Nanobody design against a clostridial DUF6973 domain-containing protein

Target sequence: MFVLNEQELFNQNLIKGLKAIWAGYKADTEDREKYNDSVLHNGNGDAFRHAYWNALMVKYIDYSWAYDWATAHEEGATGQPAIEKEMDLYNNMMGRTLVLGNESKSDEEIADIIQNAVRNGKMKRIVDNKLVPTNSEGEK

Starting nanobody: QVQLQESGGGLVQAGGSLRLSCAASGSISSDSIMGWYRQAPGKQREFVAISIEDFIFYAGSVKGRFTISRDNAKNTVYLQMNSLEPEDTAVYYCNVFDNRQSYWGQGTQVTVSA

Modelled complex:
Amino acid sequence: MFVLNEQELFNQNLIKGLKAIWAGYKADTEDREKYNDSVLHNGNGDAFRHAYWNALMVKYIDYSWAYDWATAHEEGATGQPAIEKEMDLYNNMMGRTLVLGNESKSDEEIADIIQNAVRNGKMKRIVDNKLVPTNSEGEK
Amino acid sequence: QVQLQESGGGLVQAGGSLRLSCAASGSISSDSIMGWYRQAPGKQREFVAISIEDFIFYAGSVKGRFTISRDNAKNTVYLQMNSLEPEDTAVYYCNVFDNRQSYWGQGTQVTVSA
């Protein structure tokens, strides 16, 4: 489901919007291959999915569009708790950061870089309504 | 090269329905994005509805009235348009985004009279 700001961005540049949607699909697919269902919401898989999504958008579009699209997505979500938005914005930023200088690597290599960062506590997840570092819980 | 053939446009009275079809020639992947866009006179082309696998997205202005569906065996995407309004008058375009390449149909005119 698209929120209003995403619709406006999409209409401004249809090709970049399609790439962003493709990246989201790719990230969701890879996340489900790498992580158990128990960590896909607010857990390590959630962090992986958001960061990988942003990394792919930087690789295939550019940093500025990735920032705008991901931020519009998080800002437009209705009913989302503030702590989840904070987590998602942080993990989005981490994905965009980690891919810098790695844009020529394969999608699979970038996914491995992102998962290693999650495993090593470089991203955020939610435990007992608090933001805490990620770890390896739920890896397949 | 993917070629797209759209059909189903025409003239309809407000409140009526139309069903658009778009058949893609050639081989496209199952994770391609297929969708519908429209352009009204003097306006920028805008997103209407798209599908990638089980994910479906609608523009806010058509949500609840239009339904996108896809028949992967026929490489065909459909747009069922119900409760049509004069503001839906536009040329409707099919798009396939596959292997990071975008392919457009020639468009089909939909005209909704008051």

The site on this DUF6973 protein is mostly helical and largely hydrophobic. The binder's framework residues Tyr37, Phe47 and Trp104 together cover target Phe2, Gln7, Phe10 and Leu14. Binder Ile33 in CDR1, Ile50 in CDR2 and Phe97 in CDR3 meet the middle, around target Leu18, Ile21 and Trp22, while other CDR2 residues reach target Met1, Tyr25 and Asp28. Numbering is sequential along each chain. All structures and binding outcomes here come from computation rather than experiment.

The first design carries I56L, F57Y and R100M, and is predicted to bind tighter than the start. In CDR3, Arg100 has no stable contact, whereas Met100 lies against target Lys19, Trp22 and Tyr60. A flexible, neutral side chain plausibly suits this aromatic patch better than a positive charge beside a lysine. In CDR2, Tyr57 gives up target Met1 and only grazes Ile21, and position 56 stays unengaged. Binder Asp31 also gains a salt bridge to target Lys26. The mutations share the credit, and all three carry forward.

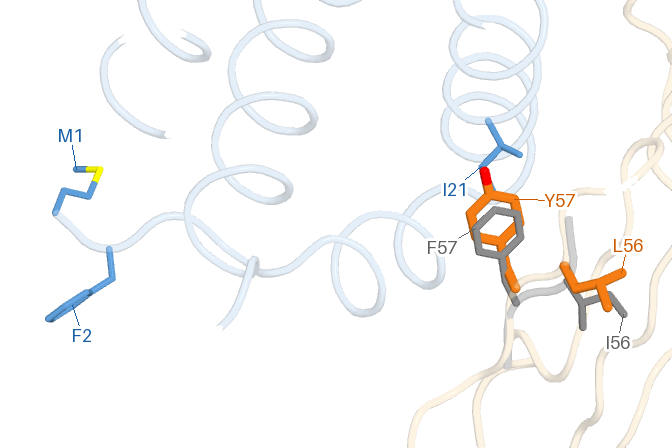
F57Y and I56L near target Met1, Phe2 and Ile21, with old side chains gray, new ones orange and target residues blue. These views use one predicted model apiece and draw its polar contacts as dashes; the text counts only contacts that most of the models share.

With I50A, A59R, N95S and F97S, predicted binding comes out far weaker than for the best design so far. Ile50 covers target Phe10 and Ile21, and Phe97 covers Leu18 and Lys19, while Ala59 and Asn95 make only glancing contact. The variant has no reliable bound structure, but shrinking two hydrophobic side chains probably leaves gaps.

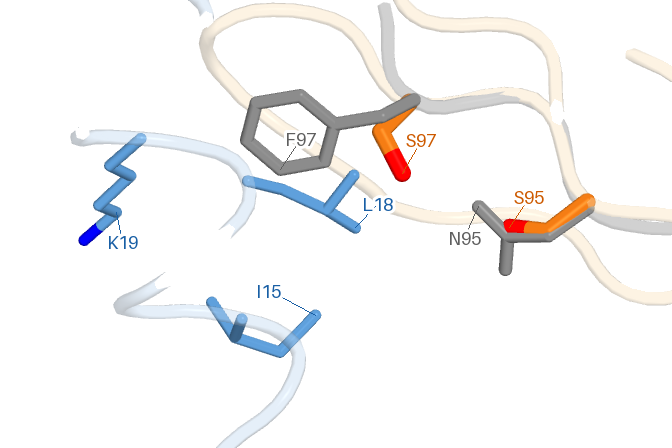
F97S and N95S overlaid on the earlier pose, with target Ile15, Leu18 and Lys19.

Incorporating I33S, I50N and F97D is expected to reduce affinity sharply. The original residues together cover target Phe10, Leu18, Lys19, Ile21 and Trp22, and the variant cannot be placed with confidence. Its polar groups would presumably have to shed water against a surface offering few hydrogen bonds in return.

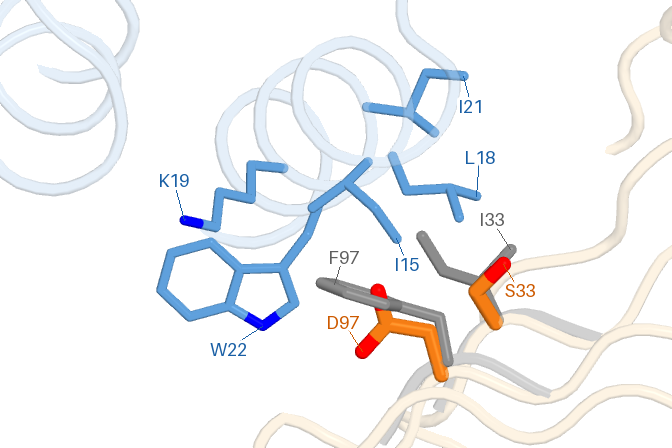
F97D and I33S overlaid on the earlier pose, with target Ile15, Leu18, Lys19, Ile21 and Trp22.

The pair I33L and I52L is a large predicted regression. Leu33 keeps target Ile21 and Trp22 but loses Leu18, while Leu52 in CDR2 still meets Tyr25. Binder Phe47 and Ile50 also come away from target Gln7 and Ile21, respectively. Leucine matches isoleucine in size but branches farther from the backbone, so shape appears to matter as well as hydrophobicity.

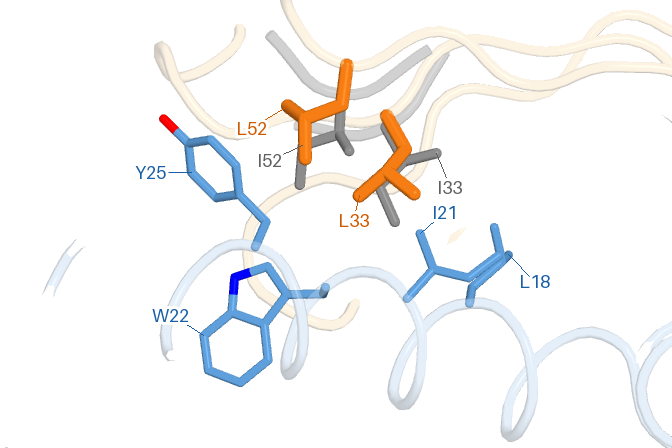
I33L and I52L with target Leu18, Ile21, Trp22 and Tyr25.

The I33A, I52V and M100R variant loses much of its computed affinity. No dependable pose emerges. Alanine probably cannot span target Leu18, Ile21 and Trp22 as Ile33 does, valine has less reach toward Tyr25, and arginine returns a positive charge to the neighborhood of target Lys19.

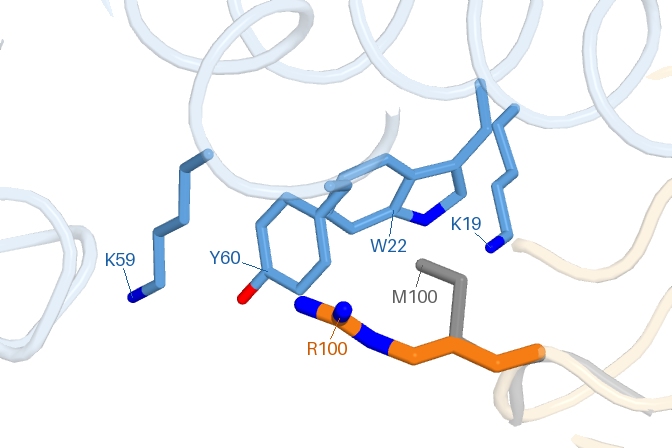
M100R overlaid on the earlier pose, with target Lys19, Trp22, Lys59 and Tyr60.

Applying D31H and I50N yields a far looser binder in the model. In CDR1, His31 rests on target Trp22 and Tyr25 and hydrogen-bonds to the latter, but Asp31's hydrogen bond to Trp22 and salt bridge to Lys26 are gone. Polar Asn50 merely brushes target Phe10, Leu18 and Ile21, and binder Phe47 and Met100 lose target Gln7 and Trp22, respectively. Looser central packing may outweigh anything histidine adds.

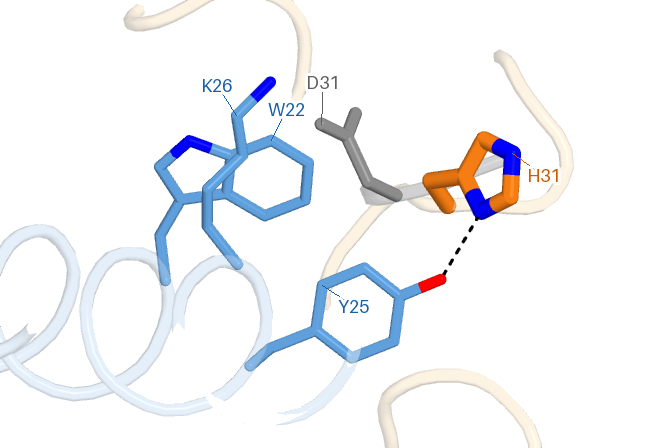
D31H with target Trp22, Tyr25 and Lys26.

Against the best design so far, the variant with I52L, Y57F, M100L and S102R is predicted to bind much more weakly. Branched leucine may fit among target Lys19, Trp22 and Tyr60 less well than methionine, and arginine adds bulk and charge where Ser102 skims target Ile15. Without a trustworthy pose, the cause stays uncertain.

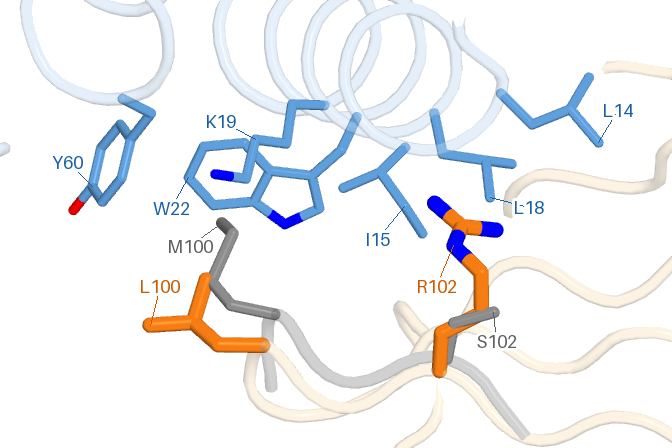
M100L and S102R overlaid on the earlier pose, with target Leu14, Ile15, Leu18, Lys19, Trp22 and Tyr60.

With F97Q and S102D, modelled binding comes out far weaker. These CDR3 mutations remove the ring that lies on target Leu18 and Lys19 and put an acid near Ile15. The complex is poorly defined, though both changes look too polar for this patch.

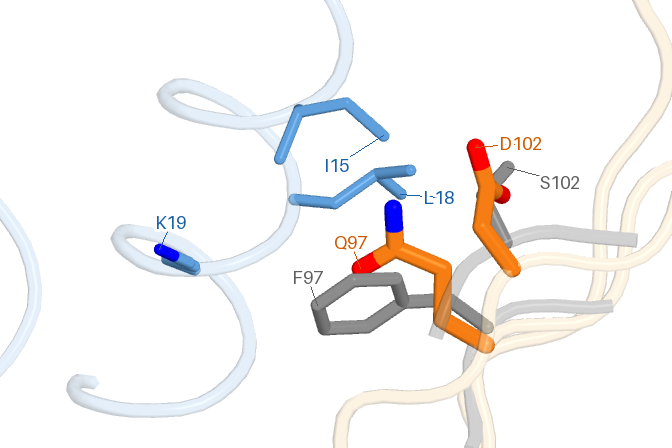
F97Q and S102D overlaid on the earlier pose, with target Ile15, Leu18 and Lys19.

Incorporating D31I and E53A is predicted to boost affinity. Ile31 gives up the hydrogen bond to target Trp22 and the salt bridge to Lys26, and lies against Trp22 and Tyr25. Ala53 in CDR2 still touches Tyr25. Covering these rings with nonpolar groups may be worth more than polar bonds that compete with water. Binder Tyr58 gains contact with target Met1 and a backbone hydrogen bond to Phe2, and binder Phe47 reaches Leu4, although Ile50 loses target Phe10 and Met100 loses Trp22. Both mutations carry forward.

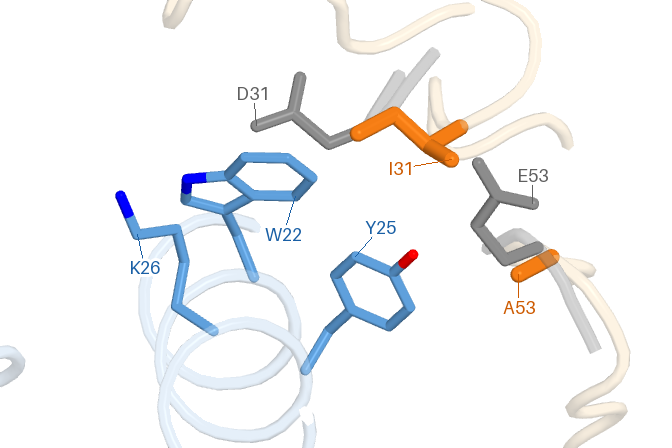
D31I and E53A with target Trp22, Tyr25 and Lys26.

The design with I33T, Y58K and F97V is a steep computed regression from the new best. It has no credible pose. Threonine and valine offer less nonpolar surface around target Leu18, a likely cost. Tyr58 in CDR2 touches target Met1 and bonds to Phe2 and Leu4 through its backbone, which lysine could in principle also do.

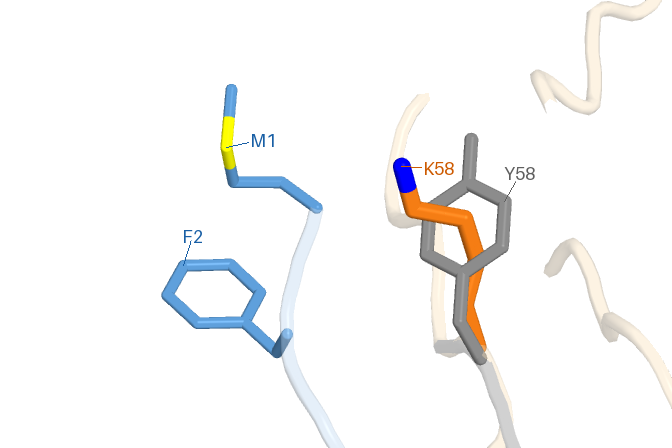
Y58K overlaid on the earlier pose, with target Met1 and Phe2.

The I33N, L56V and Y58W variant suffers a large loss of predicted affinity. Asn33 only skims target Leu18, Ile21 and Trp22. Positions 56 and 58 disengage, losing between them the backbone hydrogen bonds to target Phe2 and Leu4 and the contact with Met1. Side-chain changes can thus disturb backbone pairing, perhaps by shifting how the binder sits.

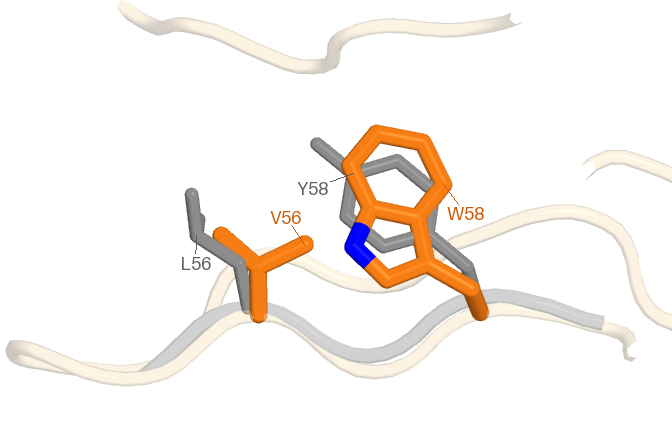
Y58W and L56V, with the old binder overlaid on the new pose and no target residue near enough to draw.

Together, A53T, F55Y, L56M and F97I yield what is expected to be a much looser binder. Ala53 and Phe55 both lie on target Tyr25, Leu56 pairs with the backbone of Phe2, and Phe97 covers Leu18 and Lys19. Isoleucine may be a poor substitute for a flat ring, but the variant's placement is too uncertain to apportion blame.

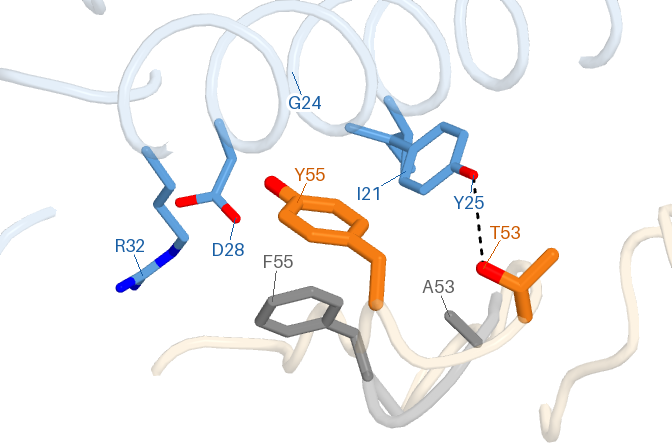
F55Y and A53T with target Ile21, Gly24, Tyr25, Asp28 and Arg32.

Compared with the best design so far, the I50F, Y58F, A59P and F97Y variant is modelled as binding far more weakly. No convincing complex forms. A ring at position 50 could crowd target Ile21, proline could distort the backbone beside the bonds to target Phe2 and Leu4, and Tyr97 adds a hydroxyl near target Leu18.

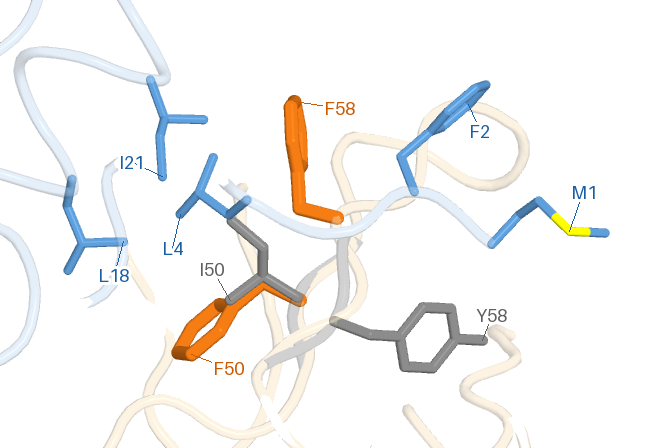
Y58F and I50F overlaid on the earlier pose, with target Met1, Phe2, Leu4, Leu18 and Ile21.

With I33Y, F55I and F97E, computed binding comes out much weaker. Ile33 and Phe97 share target Leu18, which would now face a bulky phenol and a carboxylate, and position 55 loses the ring that meets target Tyr25. The pose is unresolved, but any attraction between Glu97 and target Lys19 seems insufficient to compensate.

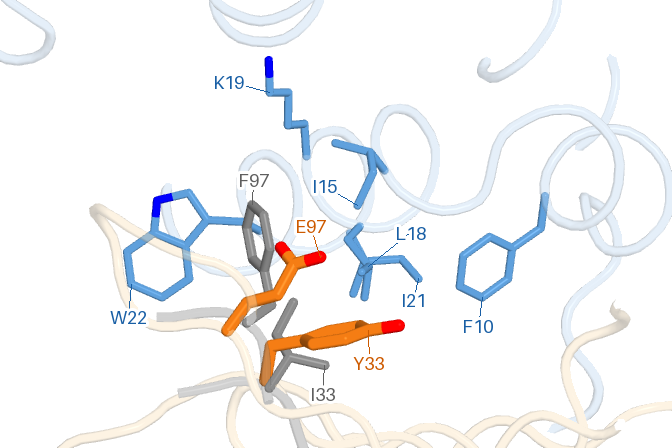
I33Y and F97E overlaid on the earlier pose, with target Phe10, Ile15, Leu18, Lys19, Ile21 and Trp22.

Incorporating I52L, F55R, D98Q and Q101E is expected to raise affinity. Arg55 keeps contact with target Tyr25 and adds a salt bridge to Asp28, which suits a long side chain with a charged tip. Leu52 meets target Trp22 and Tyr25 as isoleucine does, and CDR3 positions 98 and 101 remain without lasting contacts. Binder Lys63 takes over target Met1 from Tyr58, which also loses its bond to Leu4. The salt bridge is a plausible contributor, though it is not tested alone. All four mutations carry forward.

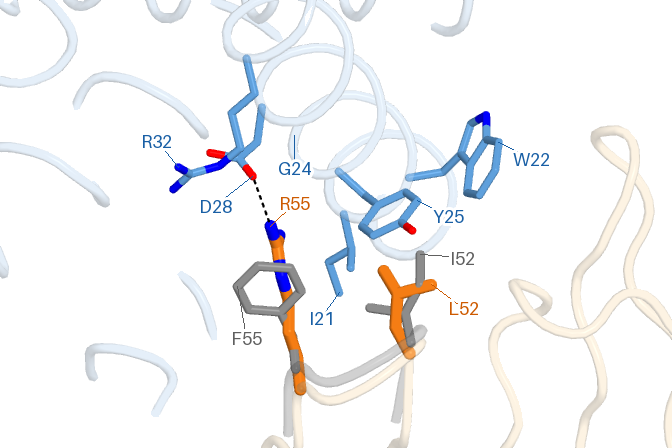
I52L and F55R with target Ile21, Trp22, Gly24, Tyr25, Asp28 and Arg32.

The combination of I50W, F97Y and S102I is a major predicted step back. Trp50 reaches target Phe2 and Phe10 as well as Ile21, and Ile102 settles onto Ile15 and Leu18. However, Tyr97 and Met100 both lose target Lys19, Ile33 loses Trp22, and Ala53 loses Tyr25. The added bulk may make local contacts while propping the rest of the interface apart.

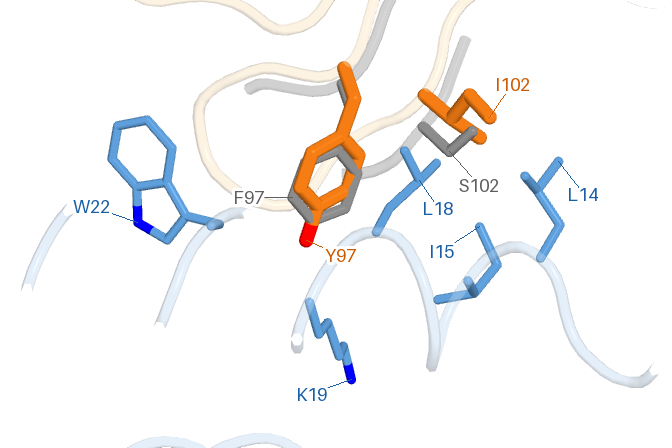
F97Y and S102I with target Leu14, Ile15, Leu18, Lys19 and Trp22.

The I33F, L56Y and M100I variant loses a great deal of modelled affinity. Phe33 meets the same target residues as Ile33, and position 56 is unengaged before and after. Ile100 keeps target Lys19 but misses Trp22 and Tyr60. Binder Ile50 shifts from target Ile21 to Phe10, while Tyr57 picks up Ile21. Crowding at 33 and shorter reach at 100 could both contribute.

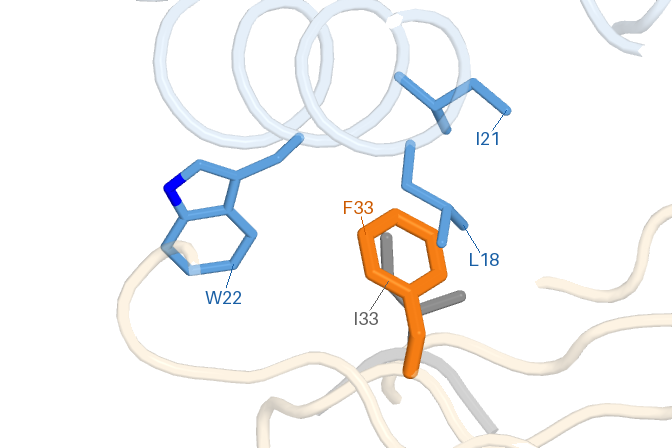
I33F with target Leu18, Ile21 and Trp22.

The best design overall carries D31I, I52L, E53A, F55R, I56L, F57Y, D98Q, R100M and Q101E. It is predicted to bind far better than the start, with a confidently modelled interface.

Final nanobody: QVQLQESGGGLVQAGGSLRLSCAASGSISSISIMGWYRQAPGKQREFVAISLADRLYYAGSVKGRFTISRDNAKNTVYLQMNSLEPEDTAVYYCNVFQNMESYWGQGTQVTVSA

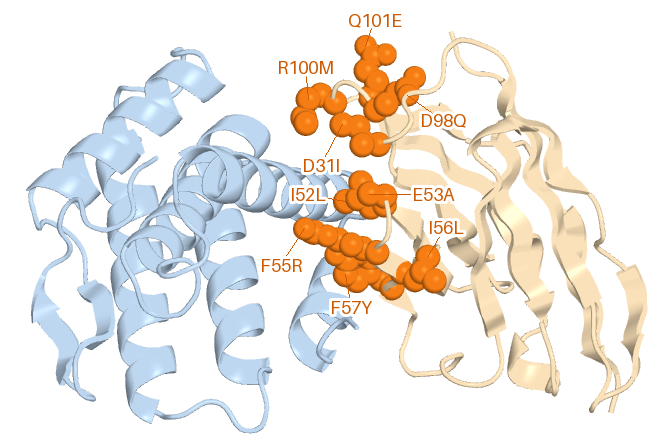
The final complex, with the target pale blue, the binder pale orange and side chains that differ from the start as orange spheres.

The predictions favor a closely fitted hydrophobic center, with binder Ile33, Ile50 and Phe97 over target Leu18, Lys19, Ile21 and Trp22. Every design that changes one of them fares far worse, whether the replacement is smaller, larger, polar or differently branched, although each also carries other mutations. Binder Tyr37, Arg45, Phe47 and Trp104 extend the interface around target Phe10 and Leu14 and are never varied.

Around that center, the predictions favor nonpolar Ile31, Leu52 and Ala53 on the ridge formed by target Trp22 and Tyr25, Arg55 beside target Asp28, and flexible Met100 among target Lys19, Trp22 and Tyr60. Position 52 appears to accept either isoleucine or leucine, so the poor designs containing I52L probably suffer from their other mutations. Binder Tyr57 and Lys63 cover the target's N-terminus. The changes to avoid are charge, cavities or extra bulk in the center and, on less direct evidence, arginine or branched side chains at binder position 100 and substitutions at 58 or 102.